Target, an OmpA family protein from an Actinomycetes bacterium (possibly a single domain): MSSVLIKQIKRTVRFAPLSAQLDAESTQILASAAKLVPKLATQVKVRAVGYVQPSALHGNDISLSTKRAHVVVAALRDKGIEGTYSVSGRELAAQRGAEARRVDITISFTATG

Starting antibody Fv, with heavy and light chains each numbered sequentially: VH: DVQLKQSGPGLVQPSQSLSITCTVSGFSLTDYAVHWVRQSPGKGLEWLGVIFYDGSTRYNAAFISRLTISKDNSKSQVFFKMNSLQANDTGIYYCGRAGPRFEMDYWGQGTSVTVSS VL: DIQMTQTTSSLSASLGDRVTISCRASQDVFQELNWYQQKPDGTVKLLIYYNNDLESGVPSRFSGSGSGTDYSLTISNLEQEDIATYFCQQTESLPFTFGGGTKLEIK

In silico complex, binder last:
């Protein structure tokens, strides 16, 4: 008999205003998170949720939040994380500033103890 | 020291309006969204709406026709107004600060509202 | 709307017990799940956010777990001050709905 454990890795990467470009700090955060996923992990699920602060050009806000999430997912795929990916962008963040320019990442997987 | 202080208790007659003021301290309304929820004996906790730092609002569809949330940033006050109250609107109404994931990380003390029928 | 269900409305346990409170969502909420404690005097506190992140100042005997549609709050080593009603809430999509609550009483 073996035990089955569900593991969750949670990370946040942040962006400069009006940008979806990953900086070196964000790239390191994603690399570090990817290293925590065992090669034999199963049921790997990755969720990325992007945020944007409101701008005078309201029609572009959802596009930027979604683009930020896609950039993060692409970086994780490049690290060899195989599994199910989901991406979404929220229209508004609950807090202004750096918290509104982020992607929240959850990597969930099943591992044996 | 984050605090949300709500206006005092209310007795409301049927078909009248409810107004509650939530006065905040320890944070700026230009930085944080504020939620409103209520608790009633029949329906438990219900999320009613949110006002964002830029003044935009989102409402629970069940209340959108009679609920208005607004604010005055310079006075650090959020205003809740609900029209056409009926007996089943009796309950405790709370404001709360939104954390980064929309969790209510600080709650007001609650405003007890009774709608006599 | 996402429906949140706490099937146990009331629960009795002894001091020192390990208690688990369940919460089920009508669809995947992707860890966007919070737990609140409401004391008998009506004061409400955030305990757990984002499924299993402990709010500052909350005792470590509280923990959250789960994924997908199934989540739980665990209280280890139950203390007298834990007499309260516990609510889950999803913040995945509007409206941010709550479970019906679980009232915890000590024998």
């Amino acid at each position: 008999m073996s035990s089955v454990l569900i593991k969750q890795i949670k990370r946040t990467v942040r962006f400069a205003p009006l940008s979806a470009q990953l900086d070196a700090e964000s790239t390191q955060i994603l690399a570090s998170a990817a290293k925590l996923v065992p090669k034999l992990a199963t049921q790997v699920k990755v969720r990325a949720v992007g945020y944007v602060q409101p701008s005078a050009l309201h029609g572009n806000d959802i596009s930027l939040s979604t683009k930020r999430a896609h950039v993060v997912v692409a970086a994780l795929r490049d690290k060899g994380i195989e599994g199910t990916y989901s991406v979404s962008g929220r229209e508004l963040a609950a807090q202004r500033g750096a918290e509104a320019r982020r992607v929240d990442i959850t990597i969930s997987f099943t591992a044996t103890g | 020291d984050v605090q949300l202080k709500q206006s005092g208790p209310g007795l409301v007659q049927p078909s009248q309006s409810l107004s509650i003021t939530c006065t905040v301290s320890g944070f700026s309304l230009t930085d944080y969204a504020v939620h409103w929820v209520r608790q009633s004996p029949g329906k438990g906790l219900e999320w009613l709406g949110v006002i964002f730092y830029d003044g935009s609002t989102r409402y629970n569809a069940a209340f959108i026709s009679r609920l208005t949330i607004s604010k005055d940033n310079s006075k650090s006050q959020v205003f809740f107004k609900m029209n056409s109250l009926q007996a089943n609107d009796t309950g405790i109404y709370y404001c709360g600060r939104a954390g980064p994931r929309f969790e209510m990380d600080y709650w007001g003390q609650g405003t007890s509202v009774t709608v006599s029928s | 709307d996402i429906q949140m269900t706490q099937t146990t409305s009331s629960l009795s346990a002894s001091l020192g017990d390990r208690v688990t409170i369940s919460c089920r969502a009508s669809q995947d909420v992707f860890q966007e799940l919070n737990w609140y404690q409401q004391k008998p005097d009506g004061t409400v506190k955030l305990l757990i956010y984002y499924n299993n992140d402990l709010e500052s100042g909350v005792p470590s005997r509280f923990s959250g777990s789960g994924s997908g549609t199934d989540y739980s709050l665990t209280i280890s080593n139950l203390e007298q001050e834990d007499i309260a009603t516990y609510f889950c809430q999803q913040t995945e999509s509007l409206p941010f709905t709550f479970g019906g609550g679980t009232k915890l009483e000590i024998k």

The site spanned a target loop running from Glu91 to Arg96, nearby Pro54, and strands bearing Gln8, Lys10, Arg47, Arg90, Arg102 and Asp104. The heavy chain lay along the loop, making backbone hydrogen bonds to target Ala94 and Arg96, and reached Asp104 with CDR-H3. The light chain covered the largely polar, basic strand surface. All structures and outcomes here came from prediction rather than measurement, and real binding may differ.

## Variant 1: heavy T30Q/Y53F

Heavy T30Q/Y53F was predicted to be harmless, performing about like the starting design, which remained the current lead. Heavy residue 30 bonded to target Arg96 through its backbone, so glutamine served as threonine had. Heavy Phe53 kept the tyrosine's contacts with target Pro54, Ala94, Gln95 and Arg96, suggesting that the hydroxyl was dispensable.

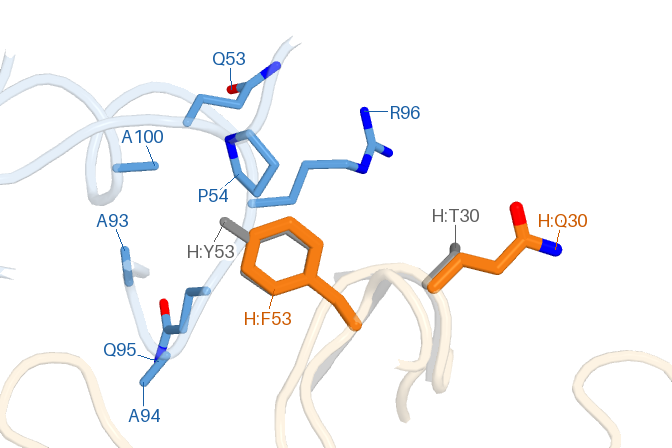
Heavy T30Q/Y53F near target Pro54 and Ala93 to Arg96, with old side chains gray, new ones orange and target residues blue. In every panel, a dashed line is a polar contact in that particular model; the text goes by what most predictions agree on, which may be fewer bonds.

## Variant 2: heavy A33N, light N51T

Heavy A33N with light N51T was predicted to be very harmful, and the complex could not be modelled reliably. Heavy Ala33, in CDR-H1, had rested against target Ala94 with a backbone-to-backbone hydrogen bond, while light Asn51 had bonded to target Gln8. Asparagine may have crowded the close backbone pairing, though either substitution could have been responsible.

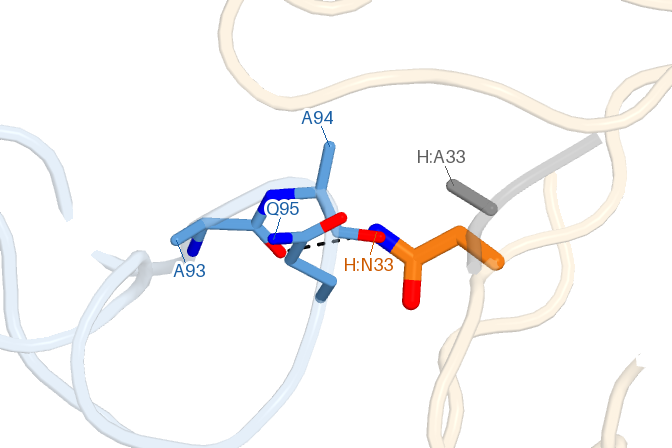
Heavy A33N beside target Ala93, Ala94 and Gln95.

## Variant 3: heavy Y53D/G99F

Heavy Y53D/G99F was predicted to diminish binding sharply, leaving the antibody's placement uncertain. Aspartate replaced the broad CDR-H2 ring that had covered target Pro54 and Ala94 to Arg96. In CDR-H3, heavy Gly99 had only grazed target Ala94 and Gln95, and there may have been no room for phenylalanine. The two effects could not be separated.

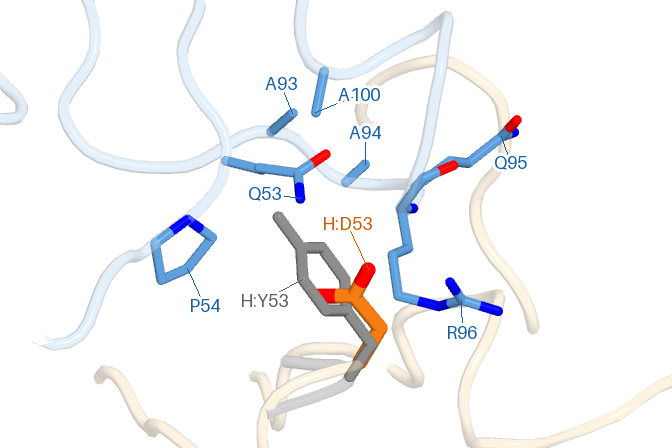
Heavy Y53D, laid onto the earlier design's pose, near target Pro54 and Ala93 to Arg96.

## Variant 4: heavy D54E, light Y50H

Heavy D54E with light Y50H was predicted to boost binding, and this variant became the current lead. Heavy Glu54 touched target Pro54 as aspartate had. In CDR-L2, light His50 gave up the tyrosine's hydrogen bond to target Thr106 but added one to Lys10, keeping its backbone bond and packing there. Light Asp53 also settled against that lysine, while light Gln31 lost its packing against target Gln8. A closer fit around Lys10 may explain the gain, although neither substitution was tested alone.

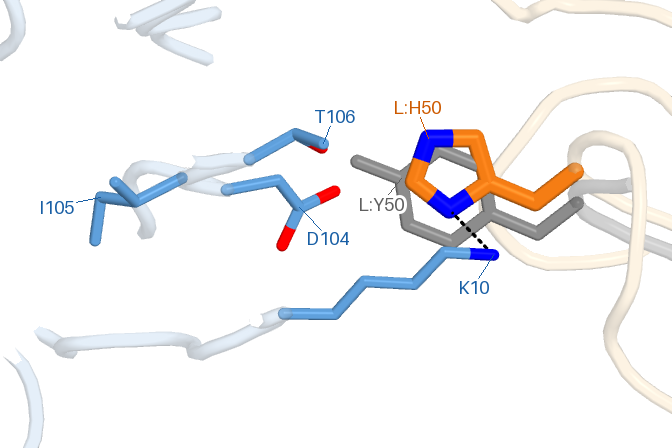
Light Y50H near target Lys10, Asp104 and Thr106.

## Variant 5: heavy Y53M, light F30S

For heavy Y53M with light F30S, the prediction was a large drop in binding. Heavy Met53 still met target Pro54, Ala94 and Gln95 but no longer reached Arg96. Light Ser30, in CDR-L1, remained against target Arg47 with a much smaller side chain. Both substitutions removed an aromatic ring beside an arginine, a generally favorable pairing, so either or both may have mattered.

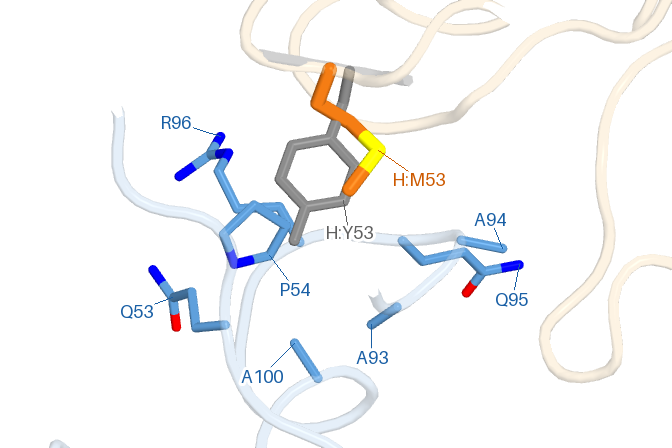
Heavy Y53M near target Pro54 and Ala93 to Arg96.

## Variant 6: heavy F52L/R101K

Heavy F52L/R101K was predicted to be helpful and was carried forward as the current lead. In CDR-H3, Lys101 kept the arginine's salt bridge to target Asp104 and added a hydrogen bond to Tyr51, though it still sat near the like-charged target Arg102. Heavy Leu52 only skimmed target Leu92 and Ala93, where phenylalanine had lain firmly.

Around them, heavy Tyr53 gained contact with target Ala93, heavy Ala98 formed a backbone bond to target Gln95, and heavy Phe102 traded target Arg90 for Leu92. The smaller side chains may together have let the loops seat more closely.

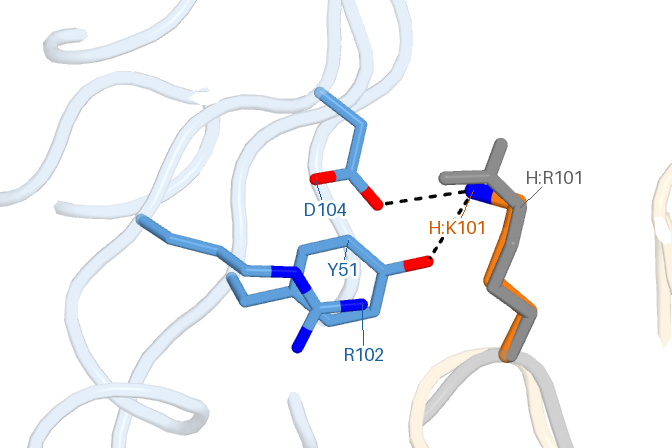
Heavy R101K among target Tyr51, Arg102 and Asp104.

## Variant 7: heavy Y53Q/K101M

Heavy Y53Q/K101M was predicted to be severely harmful, and no dependable bound structure emerged. Glutamine lacked the ring that had spread over the target loop, and methionine could reproduce neither the lysine's salt bridge to target Asp104 nor its hydrogen bond to target Tyr51. Either loss was a plausible cause.

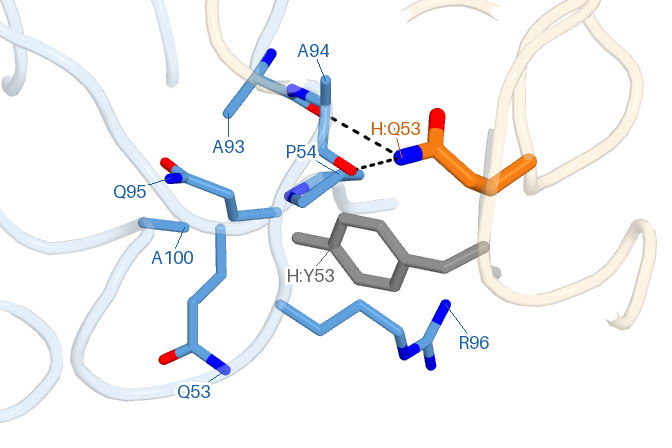
Heavy Y53Q near target Pro54 and Ala93 to Arg96.

## Variant 8: heavy L52K/Y53R

With heavy L52K/Y53R, binding was predicted to diminish greatly, and the model could not place the antibody with confidence. Both positions had faced the mostly nonpolar patch of target Pro54, Leu92 and Ala93. Positive charges probably suited it poorly, especially with target Arg96 close by, and the aromatic ring was lost as well.

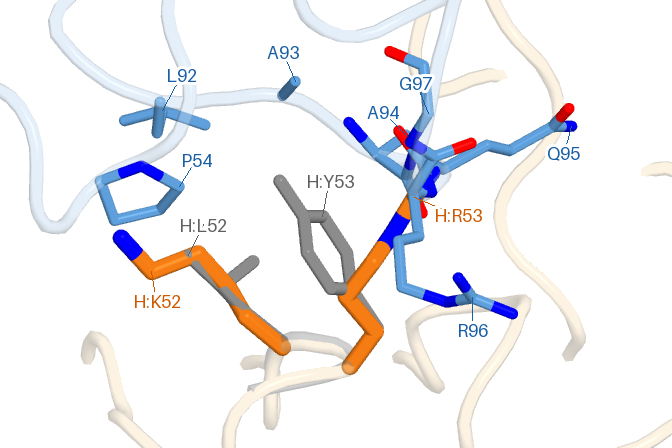
Heavy L52K/Y53R, laid onto the earlier design's pose, near target Pro54 and Leu92 to Arg96.

## Variant 9: heavy F102Q

Heavy F102Q was predicted to be harmless but no improvement, so the current lead kept phenylalanine. Glutamine held the contact with target Ala94 and lost Leu92 and Ala93, while heavy Pro100 lost its packing against target Gln95. Light Leu94 picked up target Leu92, and light Gly66 made a backbone bond to target Gln8, which may have compensated.

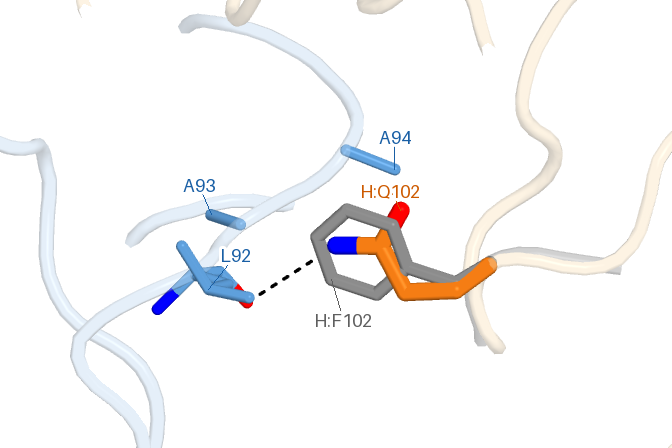
Heavy F102Q beside target Leu92, Ala93 and Ala94.

## Variant 10: light F96Y

On its own, light F96Y was predicted to boost binding, and it joined the current lead. Phenylalanine at this CDR-L3 position had made no consistent target contact, and tyrosine merely brushed target Leu92. The contacts did not explain the gain. The hydroxyl might have steadied neighboring antibody loops, but that is conjecture.

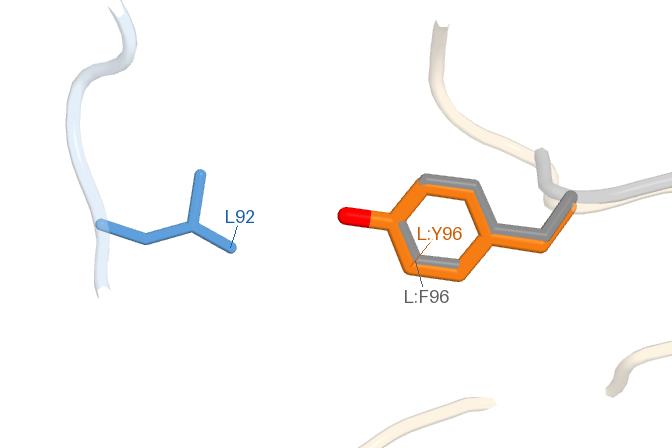
Light F96Y near target Leu92.

## Variant 11: heavy D31Q

Heavy D31Q was predicted to leave binding about unchanged and was not adopted. In CDR-H1, glutamine gave up the aspartate's salt bridge to target Arg96 but lay against that residue, and the backbone-to-backbone hydrogen bond survived. The charge thus appeared replaceable.

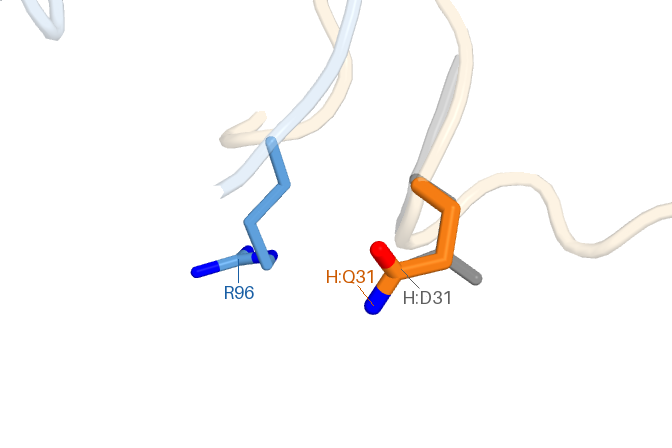
Heavy D31Q beside target Arg96.

## Variant 12: light N52Q/D53Y

Light N52Q/D53Y, in CDR-L2, was predicted to be harmful. Asn52 had hydrogen-bonded to both target Gln8 and Lys10, whereas the longer glutamine held only Lys10. Light Tyr53 still lay against the lysine but could not form the aspartate's salt bridge. Light Gln31 regained packing against target Gln8, apparently too little to offset these polar losses.

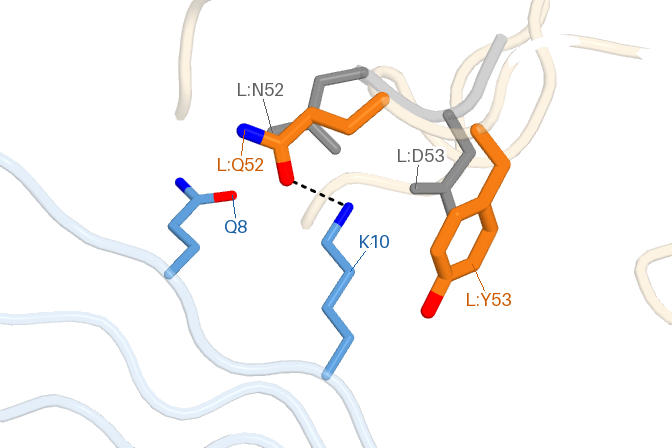
Light N52Q/D53Y facing target Gln8 and Lys10.

## Variant 13: heavy Y53W, light Q31E

Heavy Y53W with light Q31E was predicted to be harmless, and the current lead stayed as it was. Tryptophan kept all the tyrosine's contacts and extended to target Gln53 and Ala100. Light Glu31 retained the hydrogen bond to target Gln8 but lost the one to Ser108. The larger ring evidently fitted, though a gain and a loss could have cancelled.

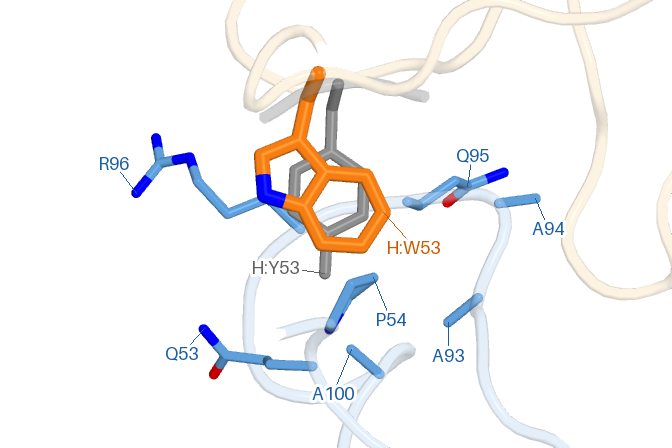
Heavy Y53W near target Gln53, Pro54, Ala93 to Arg96 and Ala100.

## Variant 14: heavy R58Y/P100L

Heavy R58Y/P100L was predicted to diminish binding. In CDR-H2, Tyr58 exchanged the arginine's salt bridge to target Glu91 for contact with Leu92, and heavy Leu52 slipped from target Pro54. Heavy Leu100 kept the proline's contact with target Gln95 and backbone bond to Arg102, adding packing against Glu99 and Arg102. That extra surface may not have repaid the lost ion pair or the proline's stiffening of CDR-H3.

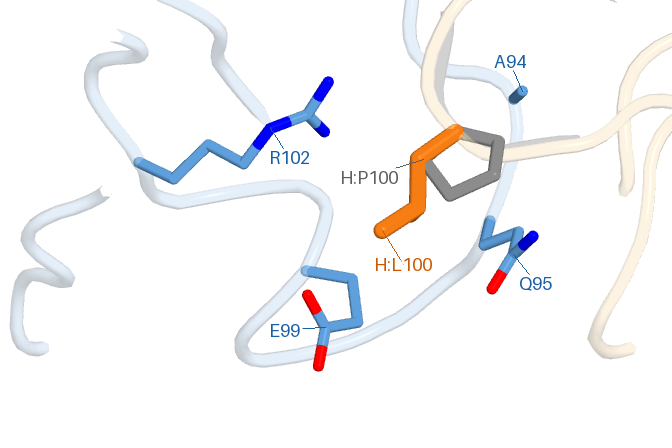
Heavy P100L near target Ala94, Gln95, Glu99 and Arg102.

## Variant 15: light Q31H

Light Q31H was predicted to be neutral, so glutamine was retained. Histidine kept the hydrogen bond to target Gln8 and leaned against it, but lost the bond to target Ser108. As with glutamate earlier, the Ser108 bond seemed expendable.

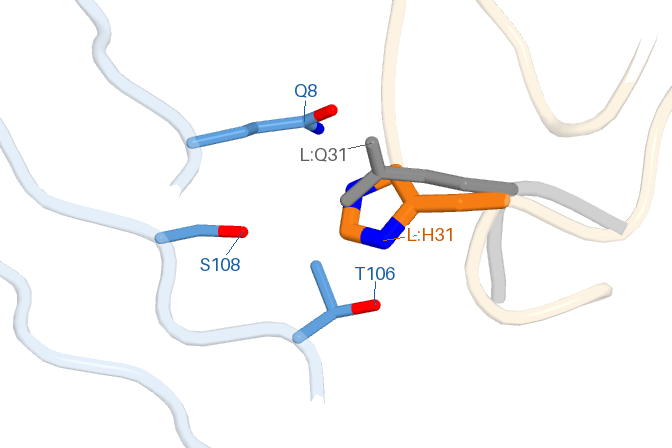
Light Q31H near target Gln8, Thr106 and Ser108.

## Variant 16: heavy K101H, light L94H

Heavy K101H with light L94H was predicted to be harmful. Shorter than lysine and mostly uncharged, heavy His101 scarcely reached target Tyr51, Arg102 and Asp104, losing both the hydrogen bond and the salt bridge. Heavy Tyr53 also lost target Ala93. Light residue 94 only grazed target Glu91 before and after, making the heavy substitution the likelier, though unproven, cause.

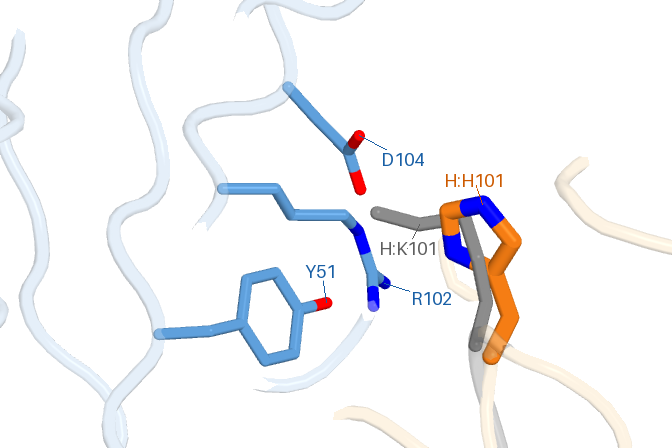
Heavy K101H near target Tyr51, Arg102 and Asp104.

## The final design and what the site favored

The best design was variant 10, carrying heavy F52L/D54E/R101K and light Y50H/F96Y. It was predicted to bind far better than the starting design, with a confidently modelled interface.

Final sequence: VH: DVQLKQSGPGLVQPSQSLSITCTVSGFSLTDYAVHWVRQSPGKGLEWLGVILYEGSTRYNAAFISRLTISKDNSKSQVFFKMNSLQANDTGIYYCGRAGPKFEMDYWGQGTSVTVSS VL: DIQMTQTTSSLSASLGDRVTISCRASQDVFQELNWYQQKPDGTVKLLIYHNNDLESGVPSRFSGSGSGTDYSLTISNLEQEDIATYFCQQTESLPYTFGGGTKLEIK

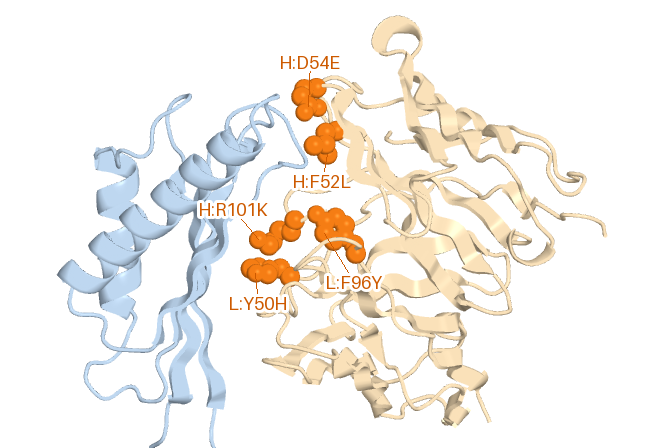
The whole final complex, with the target pale blue, the antibody pale orange and side chains that differ from the start as orange spheres.

Along the target loop, the predictions favored close backbone pairing, from heavy residues 31 and 33 to target Arg96 and Ala94, with an aromatic ring at heavy 53. Tyrosine, phenylalanine and tryptophan all served there. Every variant with a nonaromatic replacement fared far worse, although each carried a second substitution. Heavy 52 accommodated a moderately sized hydrophobe, and heavy Ala33 and Gly99 seemed best left small.

Elsewhere, the predictions favored matched charges and hydrogen bonds. Heavy 101 suited a long positive side chain, with lysine reaching both target Asp104 and Tyr51, and heavy Arg58 complemented target Glu91. Light His50, Asn52 and Asp53 surrounded target Lys10, with Asn52 also holding Gln8. Light Phe30 lay against target Arg47, and light Glu92, never varied, formed salt bridges to target Arg47 and Arg90. Tyrosine was preferred to phenylalanine at light 96 for reasons that remained unclear.

Heavy 30, 31 and 102 and light 31 tolerated the polar substitutions tried. On this computed evidence, the changes to avoid were removing the ring at heavy 53, crowding the backbone pairing, placing positive charge at heavy 52 and 53 together, and giving up the salt bridges to target Lys10, Glu91 or Asp104.